Nanobody variants against a TetR/AcrR family regulator

The target was a TetR/AcrR family transcriptional regulator from Chloroflexota.

Target sequence: MSKQDTTSKHSEEPQETRKRIISAAARVLAEKGYDATTLREISREADAAPGLVHYYFGGKDQLLVEVLKSMGELHMQEGRELLKNVTPERFMEVAFALSATRLAEQPEAYRLRYELFSLGLHNARLSPGVRDLLAEGRDVIGQVVSWGQQLGAVSPSANRDALASLLLAVFDGLALQKMMDPTVDVDAVYQLLAQMIRGLPSDEK

Starting nanobody, numbered sequentially along the chain: QLQLVESGGGLVQAGGSMRLSCAASRNLSGYILGWHRQAPGKQRELVAKIIGTITAYADSVKGRFTISRDNTKNTVYLQMNSLKVEDTAVYYCAARRRYLYEPYWGQGTQVTVSS

The two are predicted to dock like this:
């Protein structure tokens, strides 16, 4: 019989503790929103000592940054796995369908994201976290763009970093439009975007 | 909080078909759903998953297996056609909220393919 069967959580690795707290925070934040969520509730949900959440993350704002990074990472990880096995002809269709499905099934993630953006615009303590979140998003999208270029789905001469920035802007802006106005046709916008990307020249000028 | 119960497993001859069902205790909207399998002495491996309307399959089952979902019945299915002896395994249903690390697992259902 292992010692852990009788003394649970004593030997948990610090990284596993961070993940457990992030997961608990994601659940509480997704359910209640940022304003209604307290660190005490997150501690309780995570089965963690009250001071431990503050020790690892500093505060609710910084924890929100980490939760949103985790949500984005999991989304992009699933996207990379799905895109690994698609044909060049279906690459953009599948990639944009993943973004559309995220919006349809996780609107609370976008609500939290916009709240963090607003906090970062008005709070110098939080703006570096928002900058890093956005930069990480562009980097991951850029990796997907690069893969599309290697498969022949995206022009090899297209400016990868500019396209990643454009795509992130569309993802965030289109989600906001749809959430405020259900008549917005997200699929039509993504179909047009795919056509525009396919039409990019093969030769760099 | 989410409970998953698999059914539909059993013994089948090679070349045959079988459908597995996984009933959930609550609505599955917003979950990534999947089927995994574990043959004796082997690691559990992904067989199929569905995210929204997007499906993906392990190479070993592509073209033979189909994952589907019915959110109104809180159920996910695995249709298995052209079964082979090497498909013999315990099959597990998995559901994960898209922004959480840990999936919920079912108890598993045995599929045995005889030659």
């Amino acid at each position: 019989m292992s010692k852990q069967d009788t003394t649970s959580k004593h030997s948990e690795e610090p990284q596993e503790t961070r993940k457990r707290i992030i997961s608990a925070a994601a659940r509480v934040l997704a359910e209640k929103g940022y304003d209604a969520t307290t660190l005490r509730e997150i501690s309780r949900e995570a089965d963690a000592a009250p001071g431990l959440v503050h020790y690892y993350f500093g505060g609710k704002d910084q924890l929100l940054v980490e939760v949103l990074k985790s949500m984005g990472e999991l989304h992009m990880q699933e996207g990379r796995e799905l895109l690994k096995n698609v044909t060049p002809e279906r690459f953009m269709e599948v990639a944009f369908a993943l973004s559309a499905t995220r919006l349809a099934e996780q609107p609370e993630a976008y609500r939290l994201r916009y709240e963090l953006f607003s906090l970062g615009l008005h709070n110098a303590r939080l703006s570096p976290g928002v900058r890093d979140l956005l930069a990480e998003g562009r980097d991951v999208i850029g990796q997907v763009v690069s893969w599309g270029q290697q498969l022949g789905a995206v022009s090899p001469s297209a400016n990868r970093d500019a396209l990643a920035s454009l795509l992130l802007a569309v993802f965030d802006g289109l989600a906001l439009q749809k959430m405020m106005d259900p008549t917005v046709d997200v699929d039509a916008v993504y179909q047009l975007l795919a056509q525009m990307i396919r039409g990019l020249p093969s030769d760099e000028k | 909080q989410l409970q998953l119960v698999e059914s539909g497993g059993g013994l089948v001859q090679a070349g045959g078909s079988m459908r597995l069902s996984c009933a959930a205790s609550r609505n599955l909207s917003g979950y990534i759903l999947g089927w995994h399998r574990q043959a004796p002495g082997k690691q559990r491996e992904l067989v199929a998953k569905i995210i929204g309307t997007i499906t993906a399959y392990a190479d070993s089952v592509k073209g033979r297996f189909t994952i589907s979902r019915d959110n109104t019945k809180n159920t996910v299915y695995l249709q298995m056609n052209s079964l082979k002896v090497e498909d013999t395994a315990v099959y597990y249903c998995a559901a994960r909220r898209r922004y959480l690390y840990e999936p919920y697992w079912g108890q598993g259902t045995q599929v045995t393919v005889s030659s």

All structures and outcomes were computed rather than measured, with each effect judged by comparing predicted interfaces.

(1) The first candidate carried K49F in the nanobody's CDR2 and scored far below the starting design. K49 had formed salt bridges with target E78 and E81 and rested against target L82. With phenylalanine there, the nanobody could not be placed reliably on the target. An uncharged ring cannot pair with two glutamates, which probably accounted for the loss. The starting design remained the current lead.

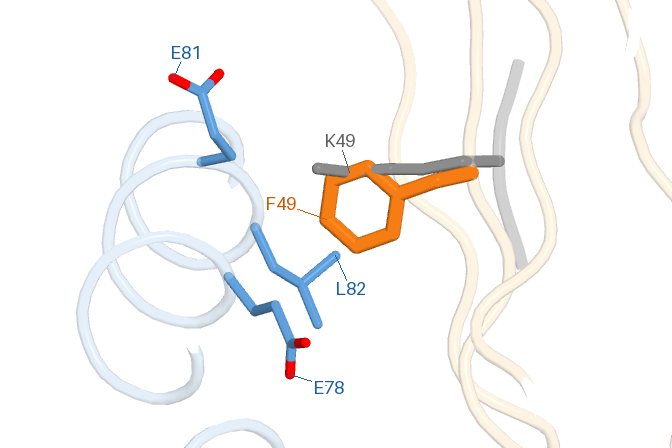
K49F beside target E78, E81 and L82, with the old side chain in gray, the new one in orange and target residues in blue. Only one of the repeated predictions is pictured each time, with dashes for its possible hydrogen bonds; the description keeps to bonds found in a majority of the models.

(2) The swap I32A, in CDR1, was predicted to be helpful, and this candidate became the current lead. I32 had leaned on target E78, which the smaller alanine only grazed. Elsewhere, binder R98 gained a hydrogen bond to target T101 and lost contact with target R102, while binder Y99 came to lie against target E108. Removing hydrophobic bulk from beside a glutamate may have let CDR3 settle more favorably.

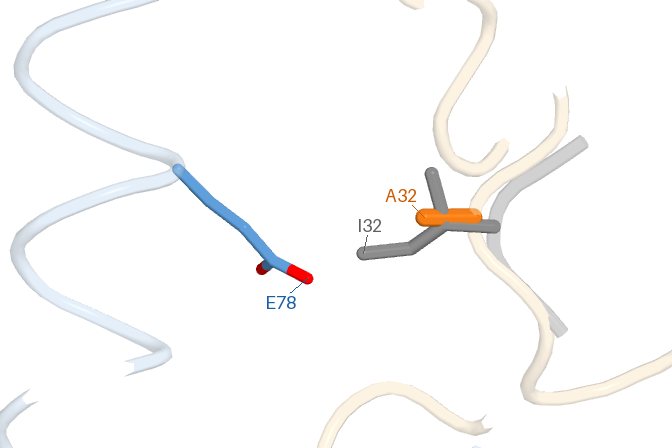
I32A beside target E78.

(3) G30Y, also in CDR1, had a strongly negative predicted effect and was not kept. The backbone of G30 had hydrogen-bonded to target E105, whereas the tyrosine candidate yielded no dependable model of the complex. Glycine permits a close approach and unusual backbone angles, and a large aromatic residue may have interfered with either.

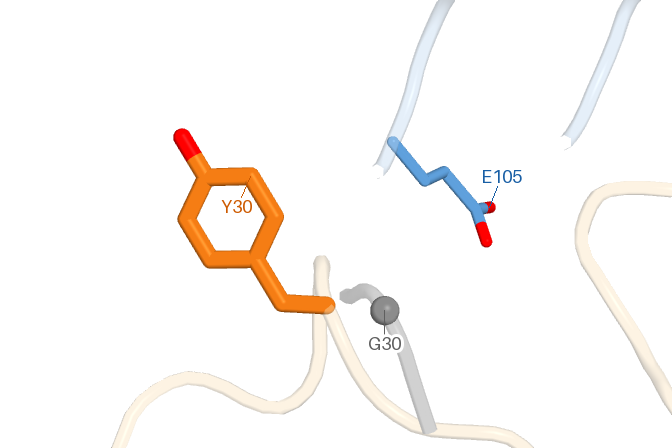
G30Y near target E105.

(4) Next to it in CDR1, S29H increased predicted affinity and joined I32A in the current lead. S29 had made only glancing contact with target E105. The histidine lay against that glutamate and formed a hydrogen bond to the backbone of target A104. Its longer, still polar side chain apparently bridged a gap that serine could not.

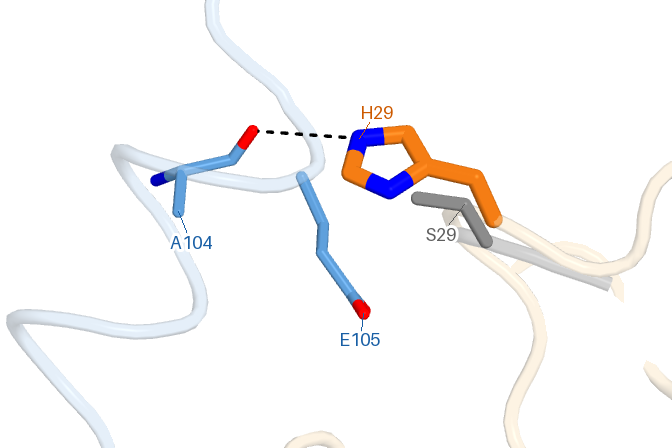
S29H with target A104 and E105.

(5) The candidate with G52R in CDR2 was expected to be a much weaker binder than the current lead. G52 had scarcely reached target T101 and E105, and the arginine pressed against both without making a salt bridge. Binder Y99 gained a hydrogen bond to target E108, but binder R98 lost its packing against target T101. The new arginine may have crowded or repelled R98, which used the same patch. Glycine was retained.

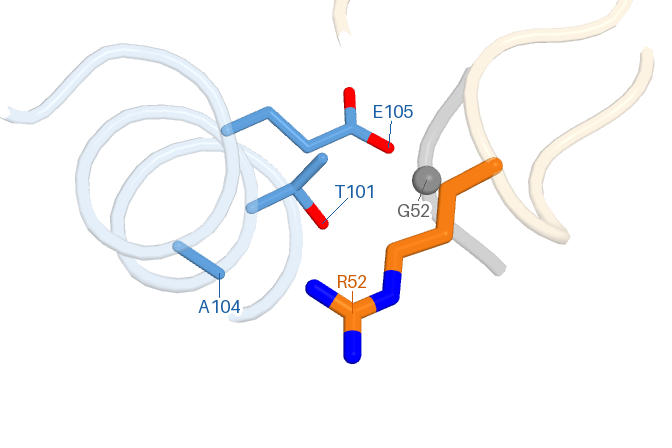
G52R near target T101, A104 and E105.

(6) In CDR3, Y99H was predicted to be very harmful and was dropped. Y99 had spanned target A26, A30, M71, Q106 and E108, and of these the histidine kept only M71. Binder Y101 also lost its hydrogen bond to target S70, and a new salt bridge between binder E102 and target R27 did not compensate. The smaller, more polar ring probably left this partly hydrophobic site underfilled.

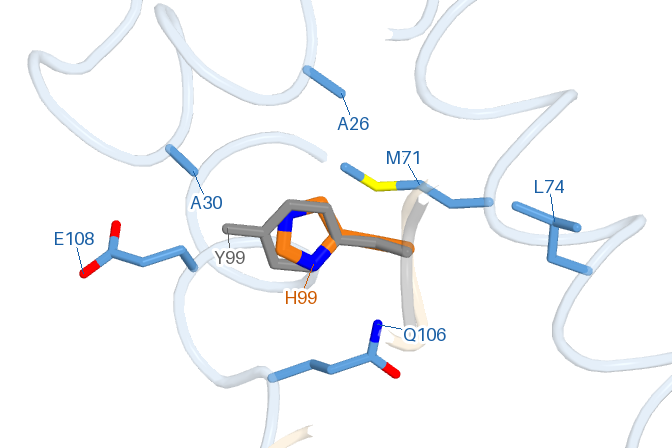
Y99H among target A26, A30, M71, L74, Q106 and E108.

(7) A56L, in CDR2, was predicted to be harmless, scoring about level with the current lead, and was not carried forward. A56 had just brushed target L82. Leucine made fuller contact with target E81 and L82, and binder K49 also gained packing against E81. These added contacts brought no clear benefit, suggesting that the position had room for a larger side chain but little need of one.

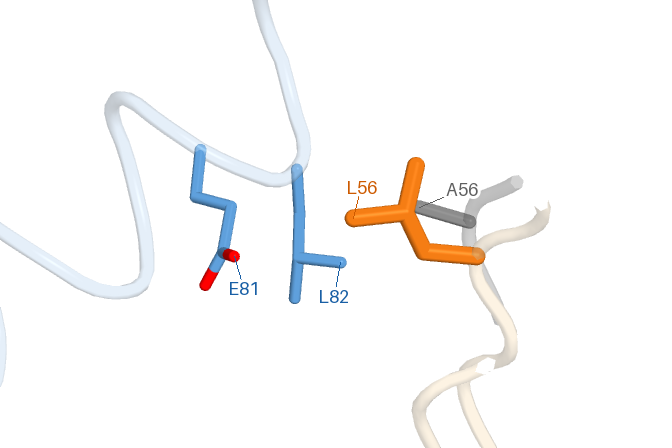
A56L beside target E81 and L82.

(8) With G52H in CDR2, predicted affinity was essentially unchanged, and the current lead kept its glycine. Like the earlier arginine, histidine rested on target T101 and E105, and binder Y99 gained a hydrogen bond to target E108. This time binder Y101 lost its hydrogen bond to target S70, while binder R98 kept its contacts. Position 52 could thus accept a side chain, and arginine's penalty more likely came from its length or charge.

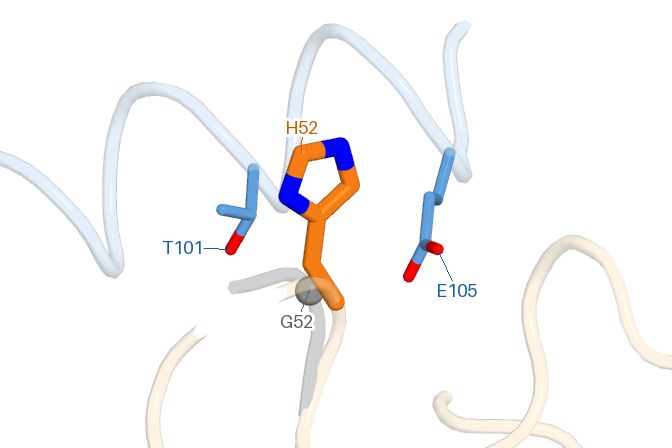
G52H with target T101 and E105.

(9) The CDR3 swap Y101E sharply decreased predicted affinity and was discarded. In the current lead, Y101 hydrogen-bonded to target S70 and E73 and lay against target L74. No trustworthy bound arrangement emerged for the glutamate candidate. A plausible cause was the arrival of a negative charge beside the acidic E73 and the hydrophobic L74.

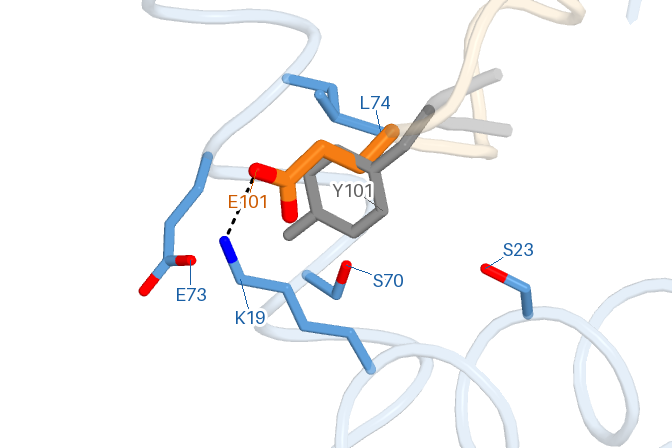
Y101E near target K19, S23, S70, E73 and L74.

(10) The candidate bearing Y99L in CDR3 scored far below the current lead, so tyrosine stayed. Y99 had touched target A26, A30, M71, Q106 and E108, but with leucine the nanobody's placement was too uncertain to assign contacts. Taken with Y99H, this suggested that neither a smaller ring nor hydrophobicity alone could replace tyrosine's long, flat side chain.

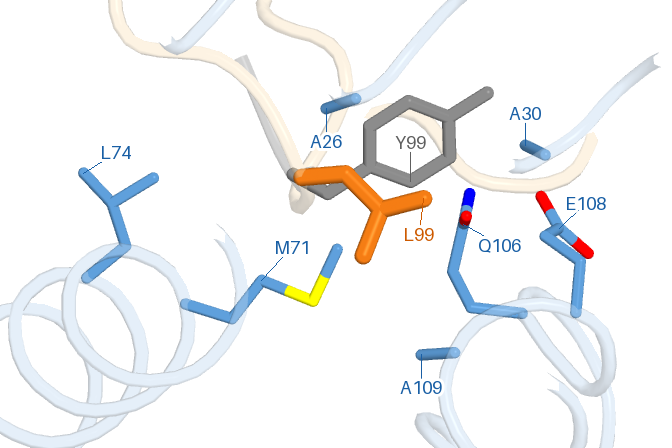
Y99L among target A26, A30, M71, L74, Q106, E108 and A109.

(11) The predicted effect of Y101P in CDR3 was positive, and it entered the current lead alongside S29H and I32A. Proline gave up the tyrosine's hydrogen bonds to target S70 and E73 but stayed against target L74. Those bonds were evidently dispensable, although the contacts alone did not explain the gain. Proline may have steadied the loop while offering L74 a nonpolar surface, as glutamate could not.

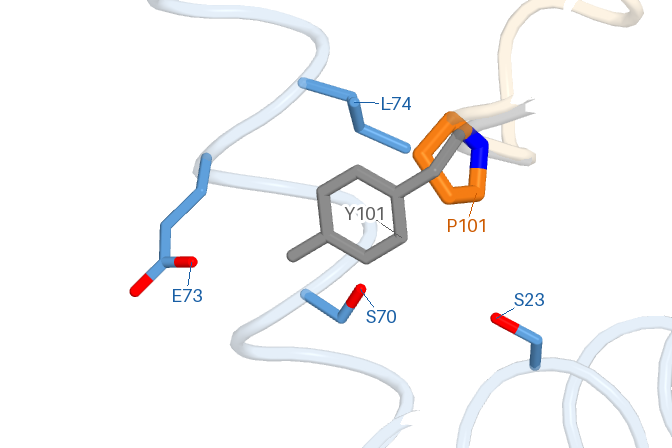
Y101P with target S23, S70, E73 and L74.

(12) I51L, in CDR2, was expected to give a weaker binder and was not adopted. Both isoleucine and leucine sat against target E78 and L82, so the contacts offered no explanation. The two side chains differ in where they branch, and isoleucine's shape may simply have fitted better.

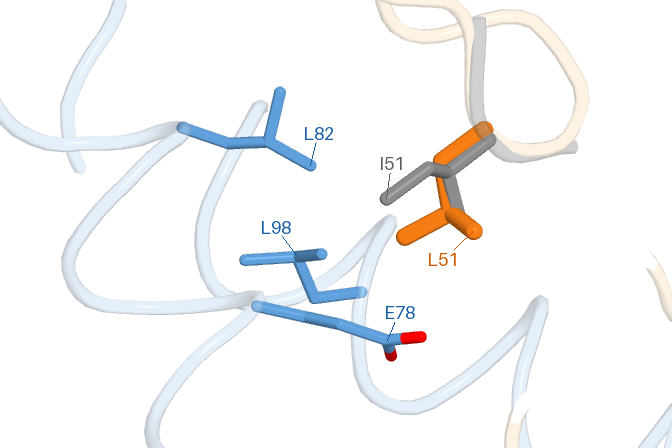
I51L near target E78, L82 and L98.

(13) The swap R96L, in CDR3, was predicted to be severely harmful, leaving the current lead in place. R96 had formed a salt bridge with target E78, and the leucine candidate could not be positioned with any certainty. As with K49F, replacing a positive side chain with a hydrophobic one probably deprived this acidic stretch of helix of a needed partner.

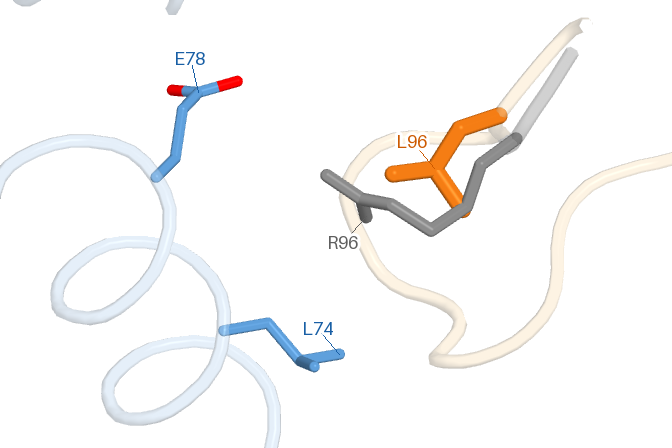
R96L beside target L74 and E78.

(14) R98K, also in CDR3, caused a large decrease in predicted affinity and was not kept. R98 had formed salt bridges with target E78 and E105, hydrogen-bonded to both the backbone and side chain of target T101, and lain along E78, T101 and Q106. Lysine retained only the E105 salt bridge and the Q106 contact, while binder Y99 gained packing against Q106. Charge alone seemed insufficient, probably because tying these residues together took arginine's reach and its broad, hydrogen-bonding guanidinium group.

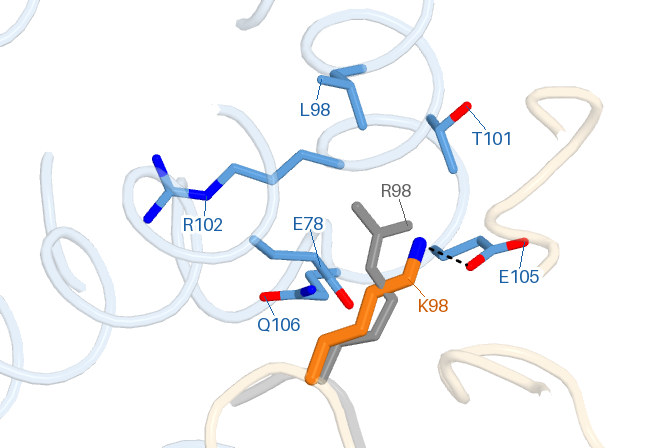
R98K among target E78, L98, T101, R102, E105 and Q106.

(15) The candidate with L100S in CDR3 was expected to be a far weaker binder and was set aside. L100 had rested on target S23 and R27, whereas serine hardly reached these or target L74. Binder H29 and R98 lost their hydrogen bonds to the target backbone, and R98 its packing against target E78. New contacts from binder A56 to target L82 and from binder Y99 to target Q106 did not offset this. Losing the leucine's bulk may have shifted the nanobody across the whole site.

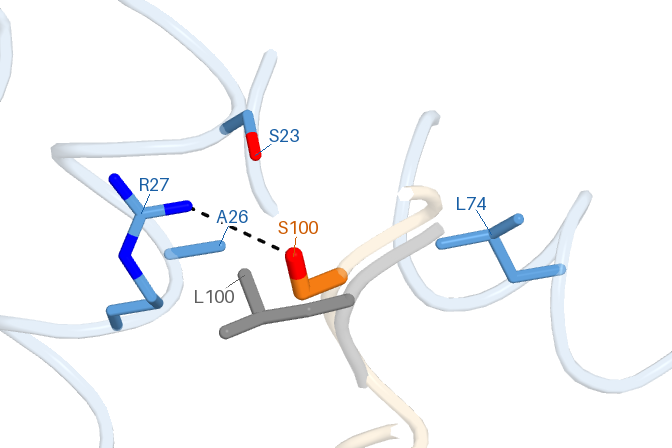
L100S near target S23, A26, R27 and L74.

(16) At the same position, L100I scored far below the current lead. Isoleucine stayed against target R27 but contacted A26 in place of S23. Binder Y99 gained packing against target Q106 and a hydrogen bond to target E108, and binder E102 hydrogen-bonded to target S23. However, binder H29 lost its bond to the backbone of target A104, and binder R98 lost its hydrogen bonds to target T101. Both swaps at position 100 thus disturbed H29 and R98, suggesting that leucine's particular shape helped seat the rest of the interface.

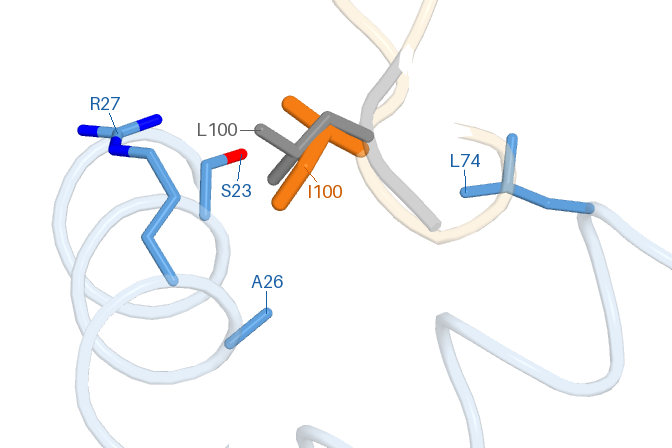
L100I with target S23, A26, R27 and L74.

The best design overall was candidate 11, which carried S29H, I32A and Y101P. It scored far above the starting design, and its interface was predicted with confidence.

Final sequence: QLQLVESGGGLVQAGGSMRLSCAASRNLHGYALGWHRQAPGKQRELVAKIIGTITAYADSVKGRFTISRDNTKNTVYLQMNSLKVEDTAVYYCAARRRYLPEPYWGQGTQVTVSS

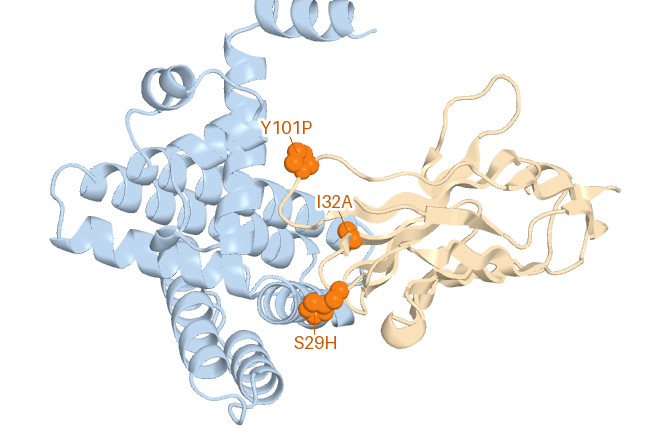
The final complex, with the target in pale blue, the nanobody in pale orange and the side chains that differ from the start as orange spheres.

The predictions favored a binder that met the target's acidic helices with positive side chains. In the final design, binder K49 paired with target E81, R96 with target E78, and R98 with target E78 and E105. Position 98 called for arginine, as lysine did not suffice. The binder's framework residue R69 also paired with E105, though it was never varied. Around these charges, the predictions favored closely fitted packing: binder Y99 against target A26, A30, M71 and E108, binder L100 against target S23 and R27, and binder I51 against target E78 and L82. Binder I54, also untested, covered target L82, A97 and L98.

The predicted gains came from a histidine at binder position 29 that reached the target backbone, a small alanine at 32, and a proline at 101 against target L74. Extra contact from A56L or G52H made little difference. The predictions argued against hydrophobic replacements for binder K49 or R96, a bulky residue at 30, arginine at 52, a negative charge at 101 and smaller side chains at 99. Even exchanging leucine and isoleucine was disfavored, plainly at 51 and strongly at 100.